The target is a DNA helicase, or possibly one domain of it.

Target sequence: MNDRETKAANAFKQRSLGRILIDFLETRRSGMSDSICLNRRGVQFWVEFKALEEWPKRASTCPMARCFEPGQIPFLRERIGWGGRGFVLAKIGTDWLLLNPMFDLFELNSRDLVEVASYAEGLDNIIQFLADLENK

Starting nanobody, numbered sequentially along the chain: QVQLVESGGGLVQAGGSLRLSCAASGFTVSDYFMAWYRQAPGKQRELVAAITSSGKAFYADFVKGRFTISRGNAKNTVYLQMNSLSVEDTAVYYCATGLKGYLDSAYSYWGQGTQVTVSS

Folding the sequences together gives this model.
């Protein structure tokens, strides 16, 4: 994680204390997500953190076009395909988006990116959504 | 008031095709994110296809080029064209939208679903 991603990840950890158990992975193979998480309902999920200083000025720009290293999205998709859970948690300026990695996030402009978010109404609401995930 | 009504499901032989329709009322389909989900018995509901308000389409990996999502502006309707169907495609298919500008089951509207049954 770069410095901006580390700050976002630390904010998520601090705001989720007592509701989500988070292990940051210090030694990562190519593509492995930044963290493995567990909520109090026993639901395990992976989180890849992304952080951008600001939203792009042009409506046609895809904010996440160059955010992902090779293998990061395939890693999450494989976990989801095996019945697991995986998310991209993006902080863009002051906005937080919980993103579904099954969408081609790198091809979405700002409006489309918000539209496909699983949650986008602030970090506390994202944490509540993750804390409320249930096993099937 | 927002309402989504799916139709076009039915029984079809493997290798066949179906076209699902989602008639919307209470909003304009081209202004919002629209999606098709499916749920087979004993399985979790899963995304099949989606189209953003800008017209960008997305398909789950299992679709493998067999399905196409589209919109009919004149009929305020979203379609799912399903080709090369197999028994694994048997499910109830749901149309959904997130009128708050994002897809989330807590803030989404869903139709009642249409059954698709693929026989071998």
């Amino acid at each position: 994680m770069n410095d901006r991603e580390t700050k976002a990840a630390n904010a998520f950890k601090q705001r989720s204390l007592g509701r989500i158990l988070i292990d940051f992975l210090e030694t990562r193979r190519s593509g492995m997500s930044d963290s493995i998480c567990l909520n109090r309902r026993g639901v395990q999920f992976w989180v890849e953190f992304k952080a951008l200083e600001e939203w792009p000025k042009r409506a046609s720009t895809c904010p996440m076009a160059r955010c992902f290293e090779p293998g990061q999205i395939p890693f999450l998709r494989e976990r989801i395909g095996w019945g697991g859970r995986g998310f991209v948690l993006a902080k863009i300026g002051t906005d937080w988006l919980l993103l579904n990695p099954m969408f081609d996030l790198f091809e979405l402009n700002s409006r489309d990116l918000v539209e496909v978010a699983s949650y986008a109404e602030g970090l506390d609401n994202i944490i509540q959504f993750l804390a409320d995930l249930e096993n099937k | 008031q927002v309402q989504l009504v799916e139709s076009g499901g039915g029984l079809v032989q493997a290798g066949g095709s179906l076209r699902l329709s989602c008639a919307a009322s209470g909003f304009t389909v081209s202004d919002y994110f629209m999606a098709w989900y499916r749920q087979a018995p004993g399985k979790q509901r899963e995304l099949v296809a989606a189209i953003t308000s800008s017209g960008k389409a997305f398909y789950a990996d299992f679709v493998k080029g067999r399905f196409t999502i589209s919109r009919g502006n004149a009929k305020n309707t979203v379609y799912l064209q399903m080709n090369s169907l197999s028994v694994e495609d048997t499910a109830v298919y749901y149309c959904a939208t997130g009128l708050k500008g994002y897809l989330d089951s807590a803030y989404s509207y869903w139709g009642q679903g249409t059954q698709v049954t693929v026989s071998s």

All structures and effects on binding described here are computed predictions, not measurements.

Trial 1 makes the mutation F58->Y in the binder's CDR2, and predicted affinity decreases sharply. The phenylalanine rests against the target's F103 and D104, whereas the tyrosine variant has no reliable placement on the target. The two side chains differ only by a hydroxyl, which suggests that this spot has no room for it or cannot satisfy a buried polar group.

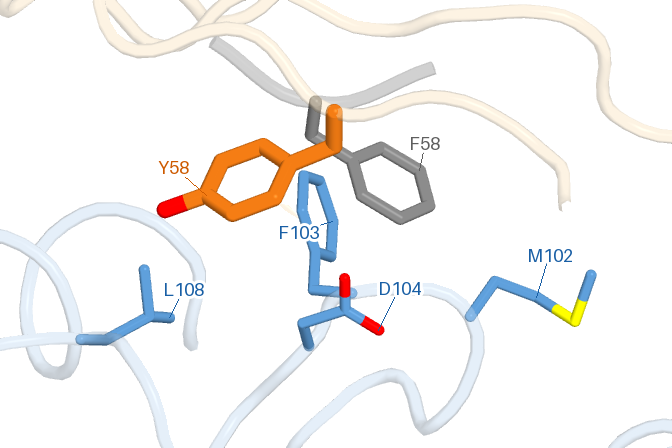
F58->Y is shown with the old side chain in gray, the new one in orange, and target residues M102, F103, D104 and L108 in blue. In every panel, a dashed line is a polar contact in that particular model; the description keeps to bonds found in a majority of the models.

In trial 2, T52->K in CDR2 makes the modelled interaction much weaker. The threonine lies against the target's D112 and hydrogen bonds to it. Lysine might seem a natural partner for aspartate, but no convincing complex emerges, probably because its long chain cannot fit where the compact threonine does.

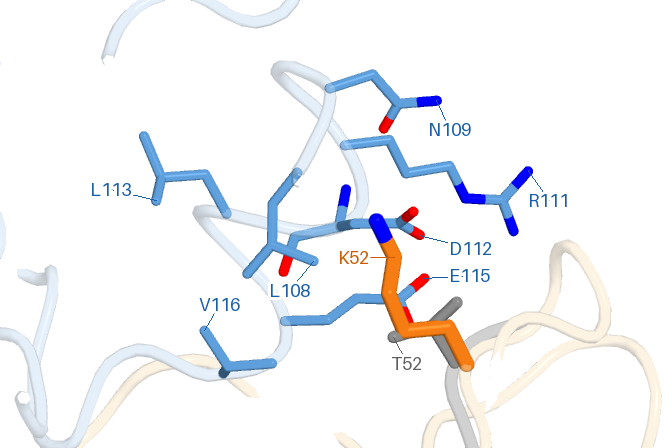
T52->K is laid onto the earlier pose, beside target residues R111, D112 and E115.

Trial 3 tests G101->H in CDR3, and predicted affinity is essentially unchanged. The glycine forms a backbone-to-backbone hydrogen bond with the target's E115, while the histidine makes no lasting contact. That bond therefore appears dispensable. The starting sequence remains the best design so far.

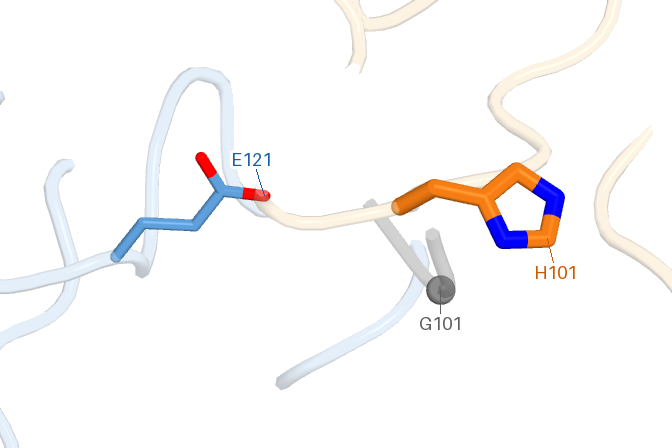
G101->H appears near target residue E121, with the old binder laid onto the new pose.

With S53->N + S54->N, the trial 4 variant is predicted to bind far more weakly. In CDR2, S53 hydrogen bonds to the target's R111 and E115, and S54 to the target's D112, all helical residues. Asparagine can also form hydrogen bonds, but its reach and geometry differ, and the variant cannot be placed with confidence. Either mutation, or both, could be responsible.

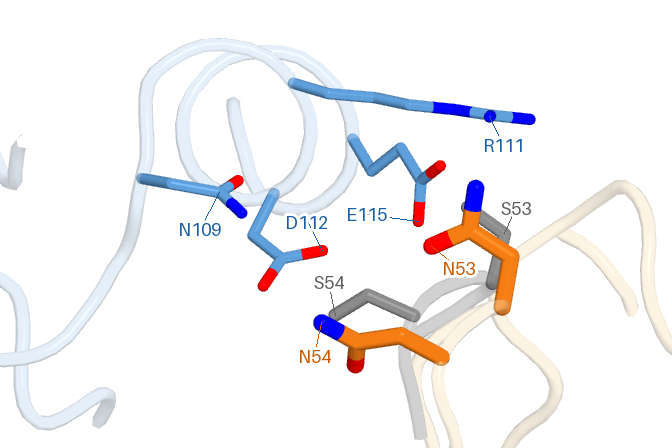
S53->N + S54->N is laid onto the earlier pose, with target residues N109, R111, D112 and E115.

Trial 5 combines T52->Y + S53->R, and the modelled interface deteriorates severely. Between them, the two original hydroxyl side chains hydrogen bond to the target's R111, D112 and E115. With their bulky replacements, no dependable binding arrangement is found. Crowding is a plausible cause, as is repulsion between the new arginine and the target's R111.

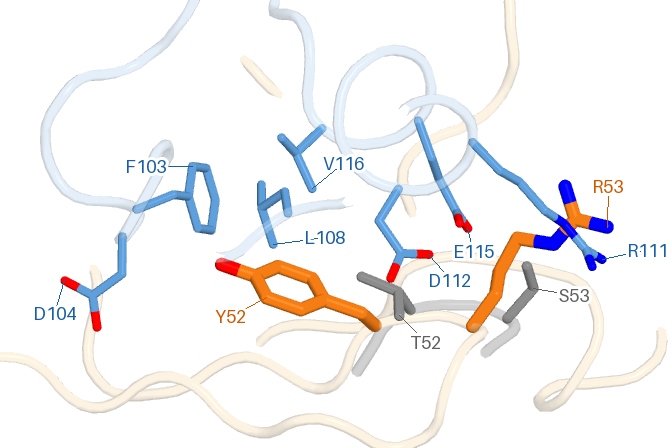
T52->Y + S53->R is shown with target residues including F103, R111, D112 and E115.

Trial 6 introduces F33->V in CDR1, and the modelled interface improves. The phenylalanine touches the target's F103, E115 and V116, and valine keeps only the contact with E115. The binder's K100 also loses its salt bridge to the target's E121. These losses do not explain the gain, although a smaller side chain may let the neighboring loops settle more comfortably. This variant becomes the best design so far.

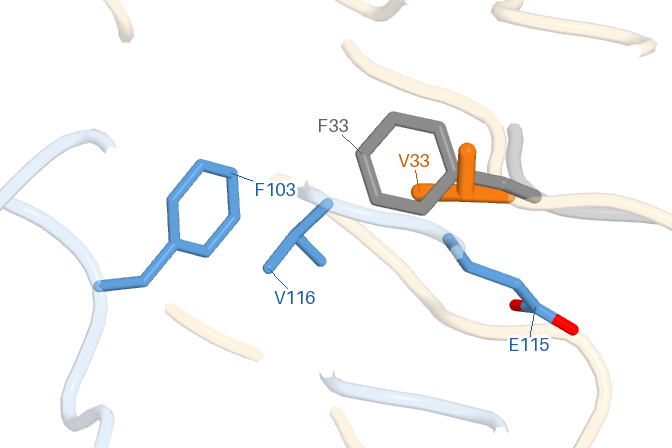
F33->V is shown beside target residues F103, E115 and V116.

In trial 7, S54->Y greatly decreases predicted affinity. The tyrosine leans on the target's R111 but gives up the serine's hydrogen bond to the target's D112. Its neighbors suffer too: the binder's T52 loses its hold on that aspartate, and S53 loses its bond to that arginine. The rigid ring seems to displace the loop from the helix.

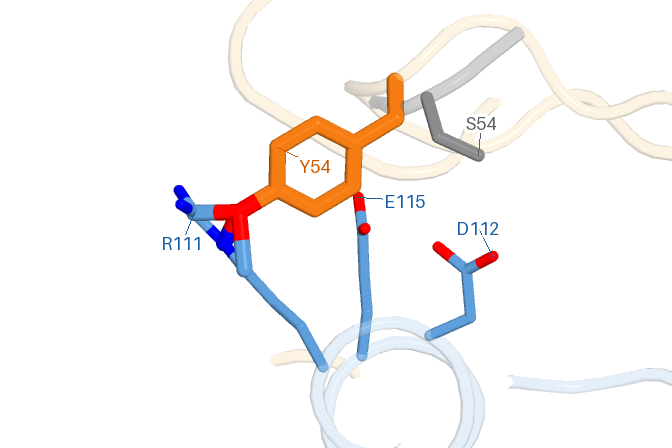
S54->Y is shown with target residues R111, D112 and E115.

Trial 8 alters the binder's CDR3 with L103->D + D104->G, and the modelled interaction gets far weaker. Both original residues only graze the target. In the variant the nanobody shifts, with new hydrogen bonds from its D103 backbone to the target's Y119 and from its A106 backbone to the target's S118. Meanwhile, its V33 leaves the target's E115, and its Y102 leaves the target's A120. The new contacts apparently do not compensate for the altered seating.

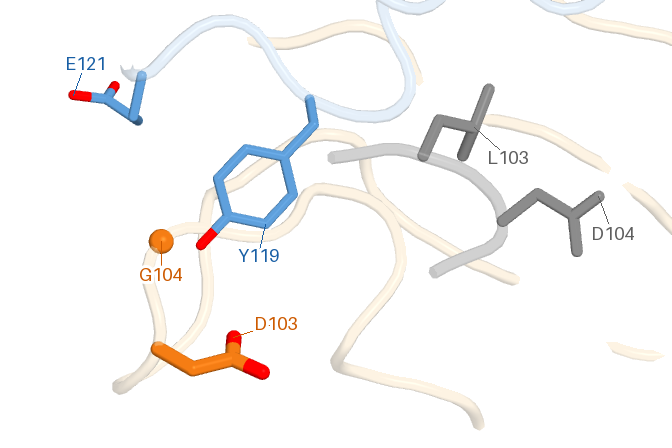
L103->D + D104->G appears near target residues Y119 and E121, with the old binder laid onto the new pose.

Trial 9 pairs F58->L + G101->S, and the variant is predicted to bind more tightly. In the design it is compared with, F58 contacts the target's F103, D104 and L108. Leucine trades the aspartate for the target's V116, giving it an entirely hydrophobic set of partners. S101 only brushes the target's V114 and E115, where glycine had no steady contact. Elsewhere, the binder's T52, K56 and D61 gain packing against the target's E115, D112 and R77, respectively. Neither mutation is tested alone, and both are carried forward.

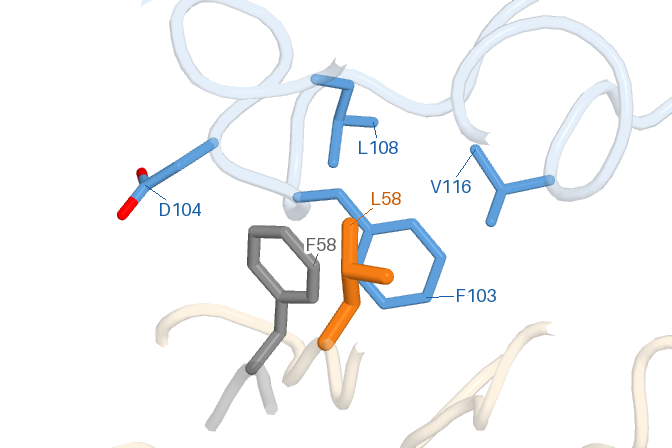
F58->L is shown among target residues F103, D104, L108 and V116.

Trial 10 makes A57->T in CDR2, and the modelled interface deteriorates markedly. Neither residue keeps a steady contact with the target, yet the binder's A50 comes away from the target's F103, and its Y102 from the target's Y119. The effect is presumably indirect, perhaps because the branched threonine changes how CDR2 sits.

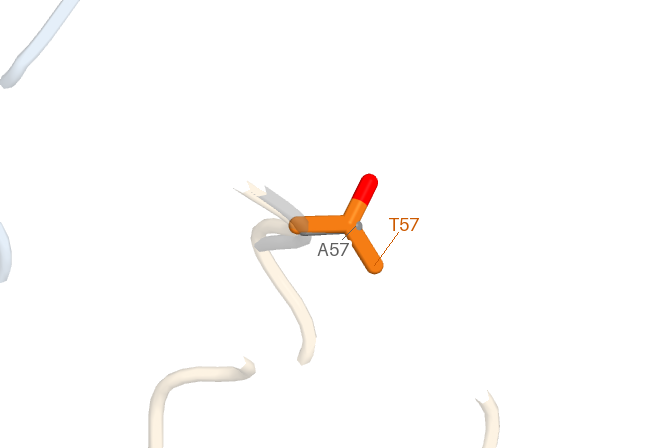
A57->T is shown with no target residue close enough to be drawn.

In trial 11, Y102->W in CDR3 brings a large decrease in predicted affinity. The tyrosine spreads across the target's V114, E115, Y119, A120 and E121. Tryptophan instead hydrogen bonds to the target's backbone at V114 and E115 and rests on its E115 and S118. The binder's T52 and K56 lose their recently gained packing, and its D61 loses a backbone bond to the target's M102. Accommodating the larger ring may loosen distant parts of the interface.

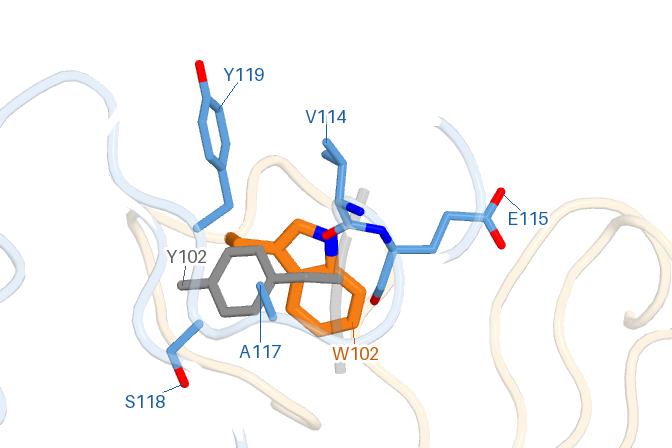
Y102->W appears with target residues V114, E115, S118 and Y119, with the old binder laid onto the new pose.

Trial 12 applies L103->F + Y107->A to the binder's CDR3, and the modelled interaction gets weaker. The new phenylalanine keeps the leucine's backbone hydrogen bond to the target's E115 and adds one to the target's A117. Alanine, however, loses the tyrosine's contact with the target's Y119. The binder's T52, K56 and D61 suffer the same losses as in trial 11, and the cost cannot be assigned to either mutation alone.

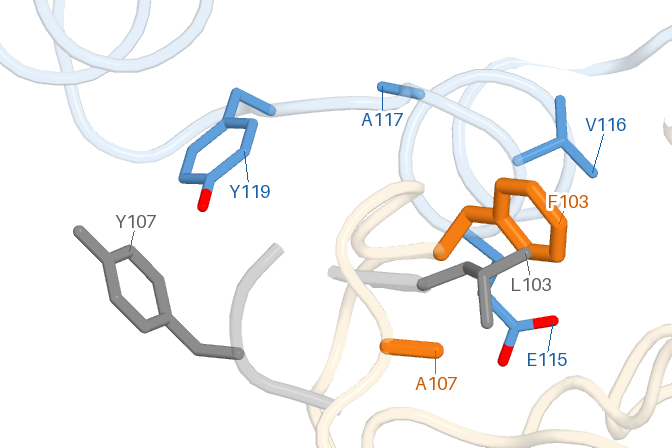
L103->F + Y107->A is shown with target residues E115, V116, A117 and Y119.

With A50->W + L58->I, the trial 13 variant is predicted to bind much more weakly. Both original residues sit against the target's F103, and the leucine also reaches the target's L108 and V116. The variant yields no trustworthy complex. Tryptophan may overfill a space suited to a methyl group, though the different branching of isoleucine could also matter.

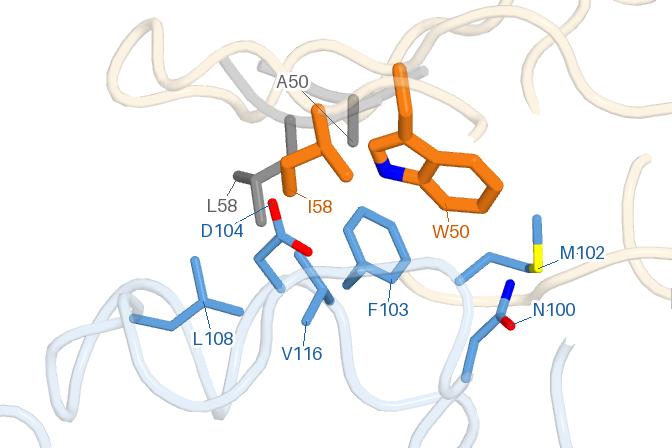
A50->W + L58->I is shown with target residues including M102, F103, L108 and V116.

Trial 14 tests S54->Q + Y59->E in CDR2, and predicted affinity increases. Glutamine preserves the serine's hydrogen bond to the target's D112, adds one to the target's N109, and lies along the target's R111. Unlike the tyrosine of trial 7, this flexible polar chain reaches the arginine without abandoning the aspartate. Binder position 59 only skims the target's M102 and F103, before and after. The contacts change at position 54, but the trial does not separate the two mutations, and both join the best design so far.

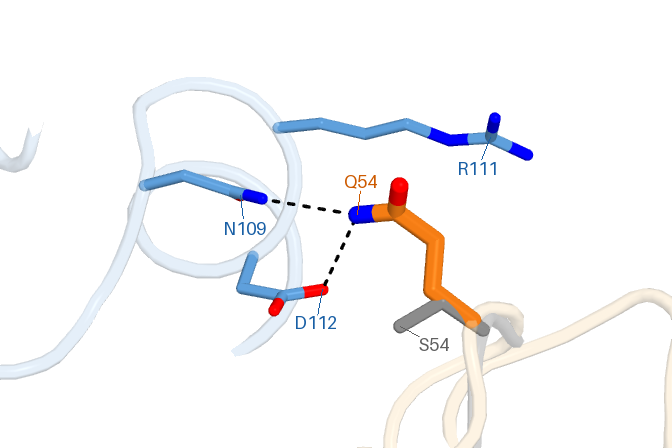
S54->Q is shown beside target residues N109, R111 and D112.

In trial 15, T52->R causes the modelled interface to deteriorate drastically. The threonine hydrogen bonds to the target's D112 and nestles against both that residue and the target's E115. Arginine, like lysine earlier, leaves the binder without a reliable placement. Fit seems to matter more here than complementary charge.

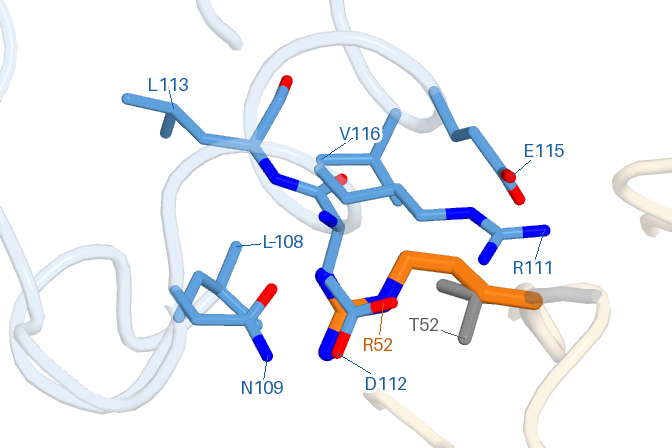
T52->R is laid onto the earlier pose, among target residues including L108, D112, E115 and V116.

Trial 16 combines T52->R + D104->R, and the modelled interaction again gets much weaker. The binder's D104 lies near the target's like-charged E121, so reversing its charge could in principle help. However, the variant also gives up the threonine that bonds to the target's D112, and no credible complex results. Since T52->R does comparable harm alone, this says little about D104->R.

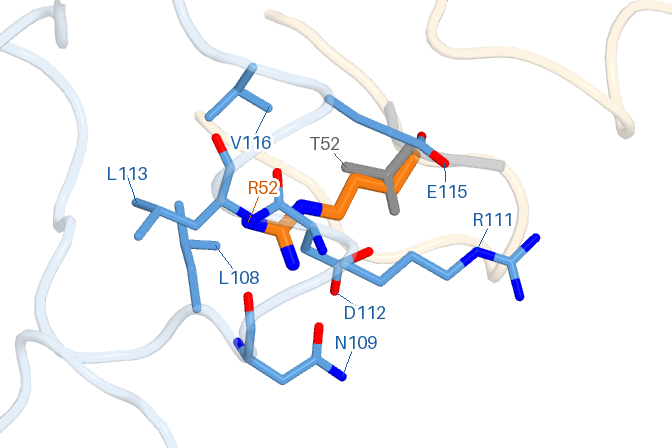
The T52->R mutation of this pair is laid onto the earlier pose, near target residues R111, D112 and E115.

Trial 17 makes Y102->R, and predicted affinity stays about level. In the best design so far, this tyrosine now only lightly touches the target's E115 and A117. Arginine lies against the target's E115 and E121 and forms a salt bridge with the latter. The cost of ordering and desolvating a long charged chain may cancel that benefit, and the mutation is not kept.

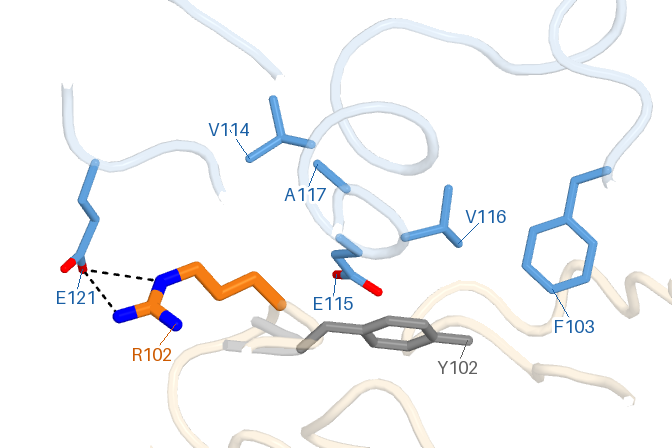
Y102->R is shown with target residues including E115, A117 and E121.

The best design overall is that of trial 14, which carries F33->V + S54->Q + F58->L + Y59->E + G101->S. Its interface is modelled with confidence, and it is predicted to bind far more tightly than the starting nanobody.

Final sequence: QVQLVESGGGLVQAGGSLRLSCAASGFTVSDYVMAWYRQAPGKQRELVAAITSQGKALEADFVKGRFTISRGNAKNTVYLQMNSLSVEDTAVYYCATGLKSYLDSAYSYWGQGTQVTVSS

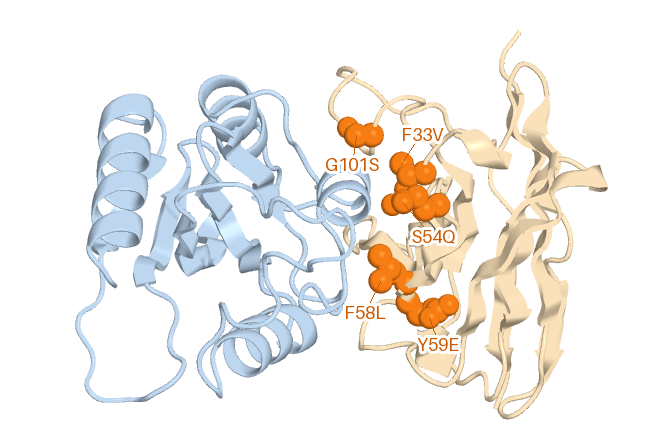
The whole final complex is shown with the target in pale blue, the binder in pale orange, and side chains that differ from the start as orange spheres.

The predictions favor a binder whose CDR2 fits two neighboring patches of this target. The polar patch, formed by the target's N109, R111, D112 and E115, is best met by small hydroxyl side chains at binder positions 52 and 53. At position 54 it suits a hydrogen-bonding residue, such as glutamine, that keeps hold of the target's D112. The hydrophobic patch, formed by the target's F103, L108 and V116, suits nonpolar residues of modest size, here the binder's L47, A50 and L58. Nearby in CDR1, valine is preferred to phenylalanine at position 33. Around this core, the binder's K56, D61 and K64 form salt bridges with the target's E107, R77 and D104, respectively, although no trial tests them directly.

The predictions disfavor long basic side chains at binder position 52, tyrosine at 54 or 58, threonine at 57 and tryptophan at 102. Larger residues at 50 and 53 also look risky, though they appear only in paired mutations. In CDR3, an extra hydrogen bond or salt bridge is not enough to raise predicted affinity, so new contacts there are best judged by whether the rest of the modelled interface stays in place.